The target is a BrnT family toxin from Brevundimonas, possibly just one domain of the protein. The site spans several strands, their neighbouring loops and helices, and mixes acidic side chains with hydrophobic ones.

Target sequence: MEDELHFQWDDGKARSNFVKHGVRFEDATYVFDDPWRLEDFDQFSNGEYRSLCIGRVGETVLVVVYAEPEEAVIRTISARAATAHERKAYEASFLHP

The binder is an antibody Fv, numbered sequentially along each chain. It starts as: VH: EVKLVESGGGLVKPGGSLKLSCTASGISVSEYAQSWVRQIPEKRLEWVASISTEGGTLYPDSVKGRFTISRDNVRNILYLQMSSLRSEDTALYYCARFFFFAYWGQGTLVTVSS VL: DIVMTQAAFSNPVTLGTSASISCRSTKSLVRFGGLTLLYWYLQKPGQSPQLLIYQLSNRASGVPDRFSSSGSGTDFTLRISRVEAEDVGVYYCAQNLQYPPTFGGGTKLEIK

Modelled complex:
Amino acid sequence: MEDELHFQWDDGKARSNFVKHGVRFEDATYVFDDPWRLEDFDQFSNGEYRSLCIGRVGETVLVVVYAEPEEAVIRTISARAATAHERKAYEASFLHP
Amino acid sequence: EVKLVESGGGLVKPGGSLKLSCTASGISVSEYAQSWVRQIPEKRLEWVASISTEGGTLYPDSVKGRFTISRDNVRNILYLQMSSLRSEDTALYYCARFFFFAYWGQGTLVTVSS
Amino acid sequence: DIVMTQAAFSNPVTLGTSASISCRSTKSLVRFGGLTLLYWYLQKPGQSPQLLIYQLSNRASGVPDRFSSSGSGTDFTLRISRVEAEDVGVYYCAQNLQYPPTFGGGTKLEIK
């Protein structure tokens, strides 16, 4: 099998995230195709470690919080548009020669 | 321009408590994950606490149960409450923020006398 | 925990020449999508650490292009071309692949 990511999520969280942030988890998965995305740790919650990703999907820079319950499996926890400061940090990484 | 300034360090006896503060400007304590990292003199850097934008916290086993990270979003201050202090907690404590420690303060020294 | 290993000292260098600093991890730092979660910091004498390189090869804002970083999944090199006096200090590698995040022991760069 090629090194493909598999995505999962709680449907209730996906719905509430869309109501709150206007971002569909289905669309947020494309953040992981961004080779310029930024990765960081987030927190330990409900018996698991969470990570944070900042990347571009289309014309929008998103912040996606996720867990990795097993190799190459991503469970999406939240997704939102980046703040202005987060977007500037992401965009500065493109400007380095 | 991001500036981080730690304070509250000092000399404390083993078993004692101390609360560190980090004041910030140019960045909100609520917009990014924030961390405390300590440095034993001339040696290792060690991560000791983080708090996420949602308020979730993380600690390594070496300090879990003894240290508590918190923040005051109104005053833009990050805190580290340390208790049951040990001699091995003697270190320079930095607050560090955003994107795997991109911004660092100048540090505040904690000395736990043996 | 992932252990990050560095030699404590580099060979002293002459100003204007190149230096290399090595770092090794006990586990591959490659994350899905081809990212490598390796970071470099410089701590100049009397100063706090400053971020130089993030995610293997990206220079942080304000870091000169004479700093570069490359490596495999477990073996990494920071290169400094045309070393200047201000480059003196201790260089730390770090990983953010696995909790807890961990730092190397630091490599001191000295000028002849």

All structures and binding outcomes here are computed predictions, with nothing measured in an assay. Each mutant is compared with the parent sequence, meaning the best design so far.

Q: Does changing heavy threonine 53 to serine make a worse binder?

A: No, predicted binding is about the same. Neither residue keeps a steady contact with the target, so the lost methyl group seems to matter little. Threonine stays.

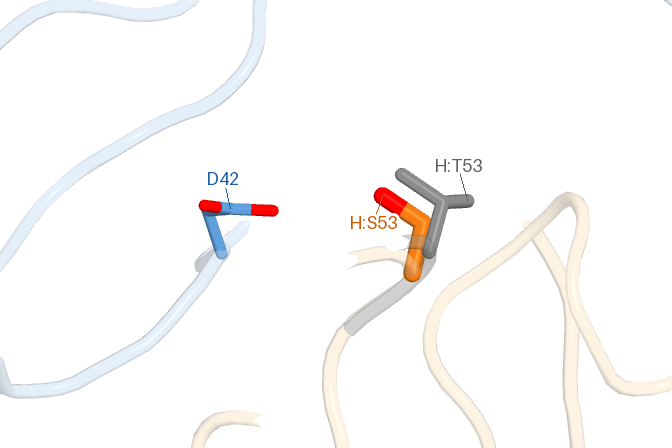
Heavy threonine 53 to serine near target Asp42, with the old side chain gray, the new one orange and the target blue. Dashes in these pictures mark polar contacts in a single prediction; only those that persist from model to model count as bonds in the text.

Q: Is changing light arginine 31 to lysine, with light tyrosine 54 to arginine, harmful or helpful?

A: Helpful, the prediction says, and this mutant becomes the parent sequence. In CDR-L1, lysine keeps arginine's salt bridges to target Glu39 and Glu68 and its hydrogen bond to Tyr66. At framework position 54, arginine only grazes target Leu38 and Ser93, where tyrosine rested. The pose shifts, adding hydrogen bonds from heavy Tyr32 to target Glu86 and heavy Glu54 to target Gln43, while light Asn96 loses its bond to target Asp40. Neither replacement can be credited alone.

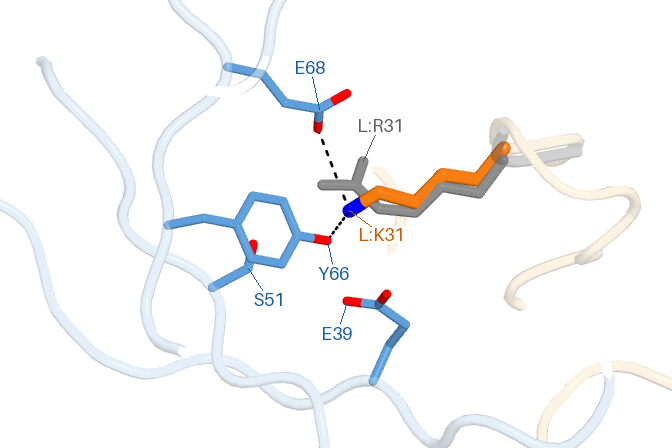
Light arginine 31 to lysine, with target Glu39, Tyr66 and Glu68.

Q: With heavy phenylalanine 100 to glycine and light tyrosine 99 to leucine, would the binder hold more firmly?

A: No, less firmly in the model. Heavy Phe100, in CDR-H3, lies against target Leu38, Ile54 and Ala89 and hydrogen-bonds through its backbone to Asp40; glycine gives up all of that. Light Leu99 keeps tyrosine's contact with target Tyr49 and adds Phe41. The uncovered hydrophobic patch is the likelier cost, though the replacements come together.

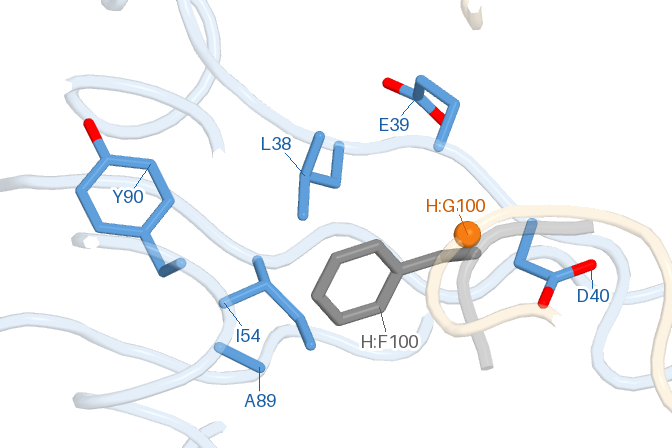
Heavy phenylalanine 100 to glycine, with target Leu38, Asp40, Ile54 and Ala89.

Q: Would a mutant with heavy tyrosine 32 to histidine and heavy threonine 57 to tryptophan be preferred over the parent sequence?

A: No; neither is predicted to bind better. In CDR-H1, histidine preserves the hydrogen bond to target Glu86 but loses touch with Leu52. Threonine only brushed target Phe44, and tryptophan finds no lasting partner.

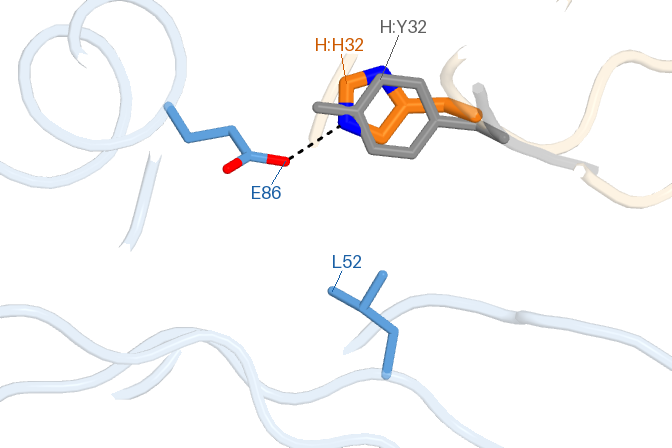
Heavy tyrosine 32 to histidine, with target Leu52 and Glu86.

Q: Can heavy serine 52 to leucine, plus light leucine 35 to tryptophan, out-bind the parent sequence?

A: No, it falls short in the prediction. Heavy Leu52 meets target Gln43 as serine did, and light Trp35 adds target Pro35 to the existing Arg37 contact. But the pose moves: light Phe32 loses its backbone hydrogen bond to target Arg37, and heavy Phe100 leaves target Ala89. The added bulk, at either position, may unseat neighbouring contacts.

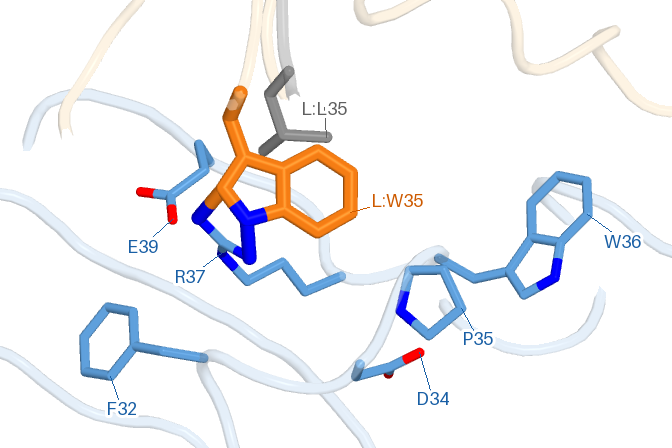
Light leucine 35 to tryptophan, with target Pro35, Trp36 and Arg37.

Q: If we change light serine 57 to asparagine, should we expect improvement?

A: No, expect no meaningful change. This CDR-L2 position sits at the fringe: serine has no steady partner, and asparagine just skims target His96.

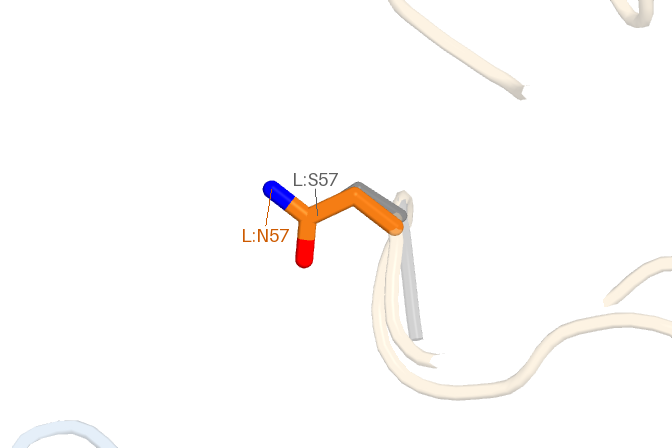
Light serine 57 to asparagine, with no target residue close enough to draw.

Q: Is the binder worse after heavy serine 50 to glycine, heavy leucine 58 to phenylalanine and light proline 100 to alanine?

A: No, its computed binding is about level. Glycine drops serine's contact with target Phe44, while heavy Phe58 keeps leucine's contact there and adds Gln43. Light position 100 has no steady contact either way. The loss and gain may offset each other.

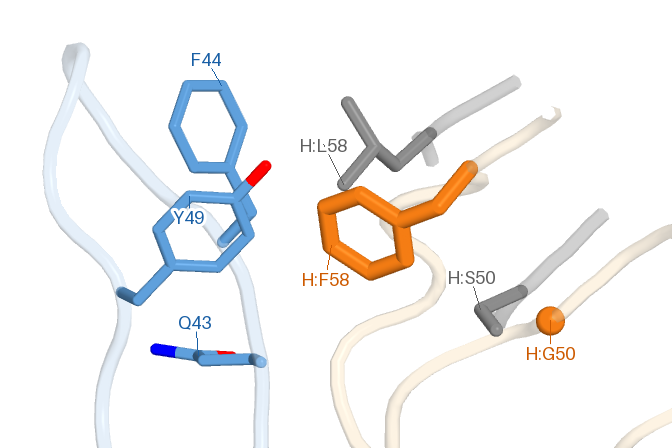
Heavy leucine 58 to phenylalanine and serine 50 to glycine, with target Gln43, Phe44 and Tyr49.

Q: Is heavy serine 50 to asparagine harmful or helpful?

A: Neither, by prediction. Asparagine trades target Phe44 for Phe41 and hydrogen-bonds to the backbone of Asp42. Nearby, heavy Ser52 gains a hydrogen bond to target Gln43 as heavy Glu54 loses one. CDR-H2 seems to rearrange its contacts without net benefit.

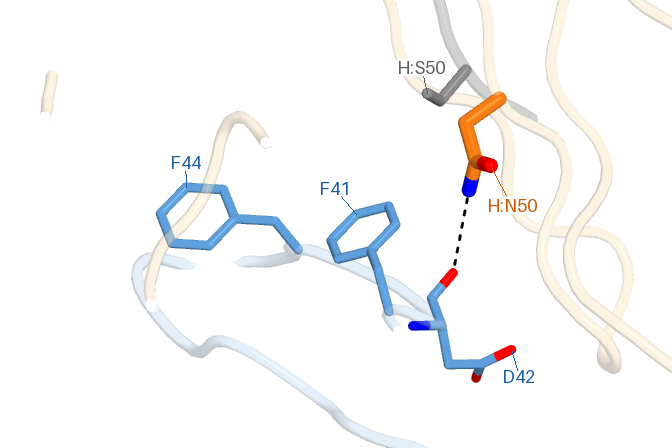
Heavy serine 50 to asparagine, with target Phe41, Asp42 and Phe44.

Q: Would heavy phenylalanine 99 to tyrosine, light glycine 33 to phenylalanine and light asparagine 96 to aspartate give a firmer hold?

A: No, the modelled hold is weaker. All three old residues made only glancing contact. Heavy Tyr99 now leans on target Asp40, and light Phe33 reaches target Leu5 and Phe32. However, light Asp96 puts a negative charge beside target Asp40, and light Lys31 loses its salt bridge to target Glu39. Repulsion plausibly outweighs the new packing, though it is not tested alone.

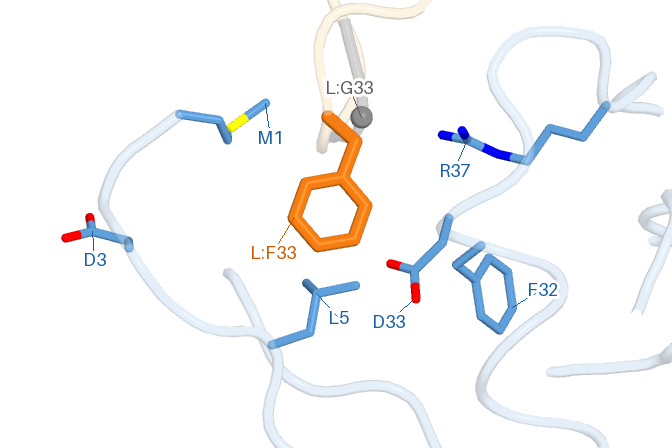
Light glycine 33 to phenylalanine, with target Leu5, Phe32, Asp33 and Arg37.

Q: Would heavy serine 52 to proline be preferred for engaging the target?

A: No; the prediction favors neither. Proline sits against target Gln43 just as serine does. Heavy Thr53 gains a hydrogen bond to target Asp42, while heavy Glu54 swaps its side-chain bond to Gln43 for a backbone one, to no evident advantage.

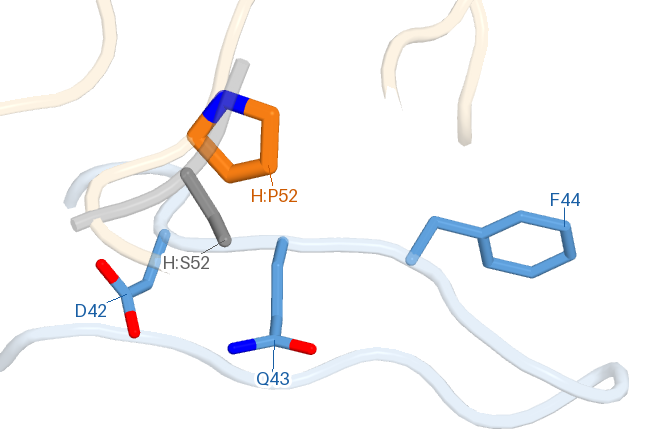
Heavy serine 52 to proline, with target Asp42, Gln43 and Phe44.

Q: Can heavy phenylalanine 101 to glycine, with light leucine 35 to phenylalanine, out-bind the parent sequence?

A: No, it is predicted to fall far short. Heavy Phe101 covers target Ile54 and the helix residues His85, Glu86 and Ala89; glycine holds none of them. The salt bridge from heavy Arg97 to target Asp40 also goes. Light Phe35 adds target Pro35, but, as with tryptophan there, light Phe32 loses its backbone bond to target Arg37. Both replacements may contribute.

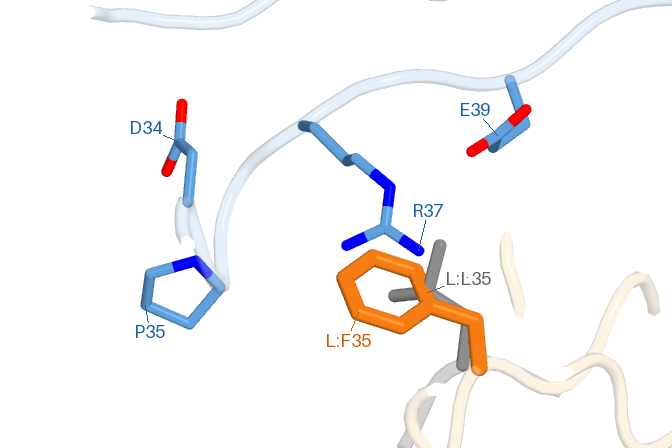
Light leucine 35 to phenylalanine, with target Pro35, Arg37 and Glu39.

Q: If we change heavy serine 52 to glycine, should we expect improvement?

A: Yes, improvement is expected, and this mutant becomes the parent sequence. Glycine makes only faint contact where serine pressed on target Gln43, but its neighbours gain. Heavy Thr53 bonds to target Asp42, including backbone to backbone, and the heavy Gly56 backbone bonds to target Gln43. Lacking a side chain, glycine probably lets CDR-H2 settle against the strand in a way that serine, leucine and proline do not.

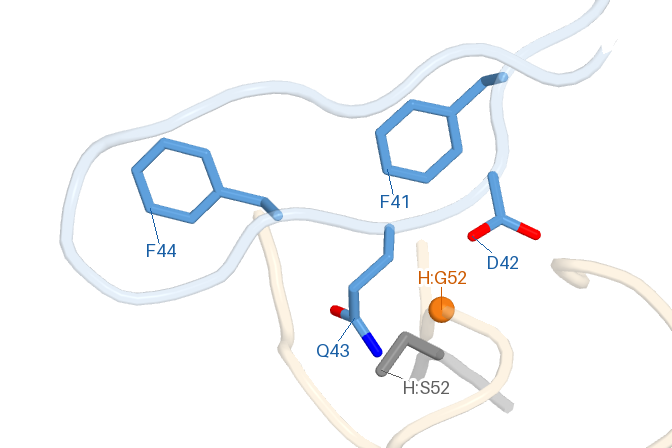
Heavy serine 52 to glycine, with target Phe41, Asp42, Gln43 and Phe44.

Q: Is the binder worse after heavy alanine 33 to leucine?

A: No, it is predicted to bind about as well. Leucine keeps alanine's contact with target Phe41 and extends to Asp42. Light Asn96 gains contact with Phe41 while heavy Leu58 loses it, so the larger residue seems mainly to redistribute the packing.

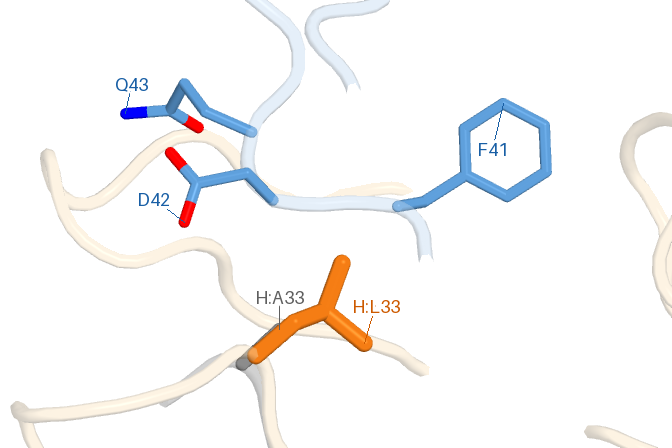
Heavy alanine 33 to leucine, with target Phe41, Asp42 and Gln43.

Q: Is light leucine 35 to valine, with light asparagine 58 to tryptophan, harmful or helpful?

A: Neither, in the model. Valine keeps target Arg37 and adds Pro35, without the lost backbone bond seen in the aromatic mutants. Tryptophan exchanges asparagine's hydrogen bonds to target Ser93 for nonpolar contact with Trp36 and Pro97, apparently an even trade.

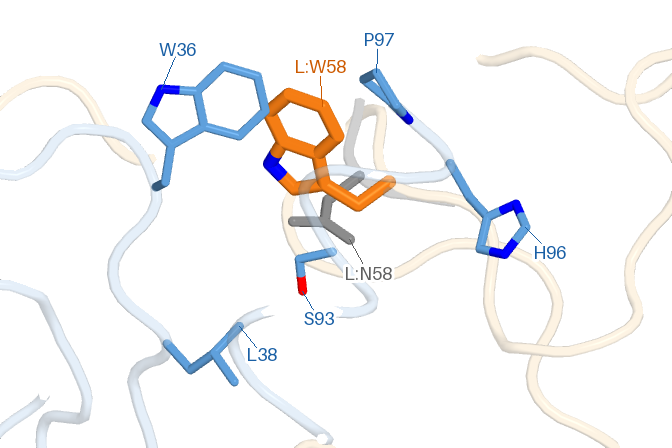
Light asparagine 58 to tryptophan, with target Trp36, Ser93 and Pro97.

Q: Would light leucine 29 to valine and light tyrosine 99 to phenylalanine tighten the hold?

A: No, the predicted hold is about as firm as before. Position 29 has no steady target contact with either residue. In CDR-L3, phenylalanine stays against target Tyr49 but slips from Phe41, and tyrosine's hydroxyl appears dispensable.

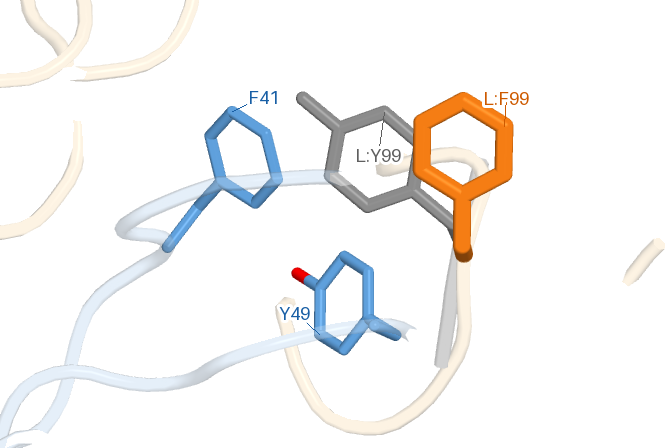
Light tyrosine 99 to phenylalanine, with target Phe41 and Tyr49.

Q: Would a mutant with heavy tyrosine 103 to alanine, light glycine 33 to lysine and light tyrosine 99 to phenylalanine be preferred?

A: Yes, it is predicted to bind better, and all three replacements enter the parent sequence. Where glycine hardly met the target, light Lys33 forms a salt bridge with target Asp33, lies along Leu5 and bonds through its backbone to Asp3. Heavy Ala103 gives up only a faint touch on target His85, and light Phe99 keeps target Phe41 and Tyr49. Heavy Glu31 also no longer sits close to the like-charged target Glu86. Lysine, with its positive tip and nonpolar stem, is a plausible contributor, but it is not isolated.

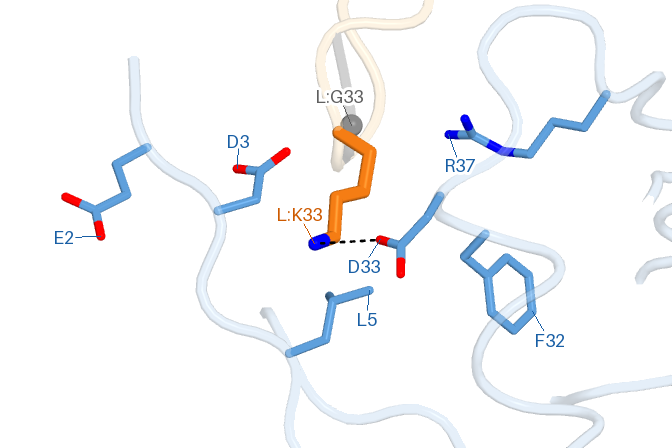
Light glycine 33 to lysine, with target Asp3, Leu5 and Asp33.

Q: Can heavy glycine 56 to histidine out-bind the parent sequence?

A: No, the prediction is a tie. Histidine rests on target Phe44 but forfeits glycine's backbone hydrogen bond to Gln43. The heavy Thr53 backbone picks up a bond to Gln43, perhaps compensating.

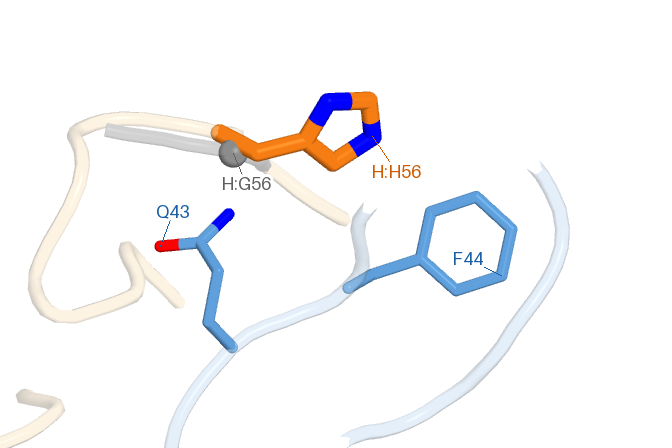
Heavy glycine 56 to histidine, with target Gln43 and Phe44.

Q: If we change light lysine 31 to arginine, light lysine 33 to arginine and light phenylalanine 99 to arginine, should we expect improvement?

A: No, expect a decline. Light Arg31 adds a salt bridge to target Glu39, while light Arg33 keeps the one to target Asp33 but loses the backbone bond to Asp3. Light Arg99 sets a charge against target Phe41 and Tyr49. Heavy Arg97 loses its salt bridge to target Asp40, and heavy Thr53 its backbone pairing with target Asp42. The cause cannot be singled out, but more arginine is no guarantee on an acidic surface.

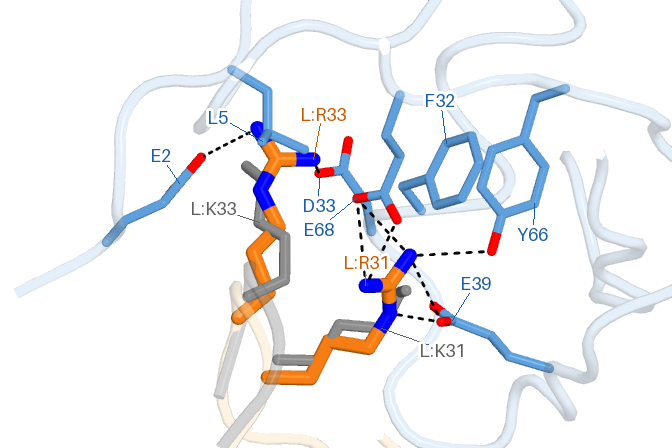
Light lysines 31 and 33 to arginine, with target Asp33, Glu39, Tyr66 and Glu68.

The best design overall carries heavy Gly52 and Ala103 with light Lys31, Lys33, Arg54 and Phe99. It is predicted to bind far better than the start, with a confidently modelled interface.

Final sequence: VH: EVKLVESGGGLVKPGGSLKLSCTASGISVSEYAQSWVRQIPEKRLEWVASIGTEGGTLYPDSVKGRFTISRDNVRNILYLQMSSLRSEDTALYYCARFFFFAAWGQGTLVTVSS VL: DIVMTQAAFSNPVTLGTSASISCRSTKSLVKFKGLTLLYWYLQKPGQSPQLLIRQLSNRASGVPDRFSSSGSGTDFTLRISRVEAEDVGVYYCAQNLQFPPTFGGGTKLEIK

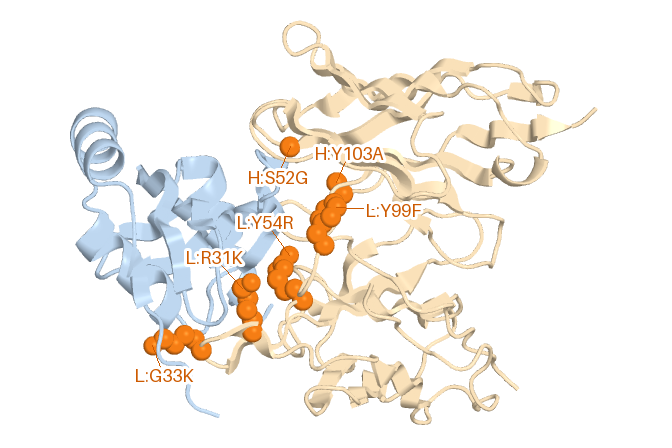
The final complex, target pale blue and binder pale orange, with side chains that differ from the start as orange spheres.

So what does this target want? The predictions favor aromatic cover for its hydrophobic patches: heavy Phe100 and Phe101 over target Leu38, Ile54 and Ala89, light Phe32 against target Leu5, Tyr66 and Ile74, and light Phe99 or Tyr99 beside target Phe41 and Tyr49. They favor well-placed positive charges, with light Lys31 at target Glu68, light Lys33 at target Asp33 and heavy Arg97 at target Asp40. The clearest single lesson is glycine at heavy 52, which appears to let CDR-H2 pair with the backbone of target Asp42.

They disfavor mutants that strip the rings from heavy 100 or 101, put an acid beside target Asp40, place an aromatic at light 35 or put arginine at light 31, 33 and 99 together. Each of those warnings comes from combined replacements, so the blame remains an inference.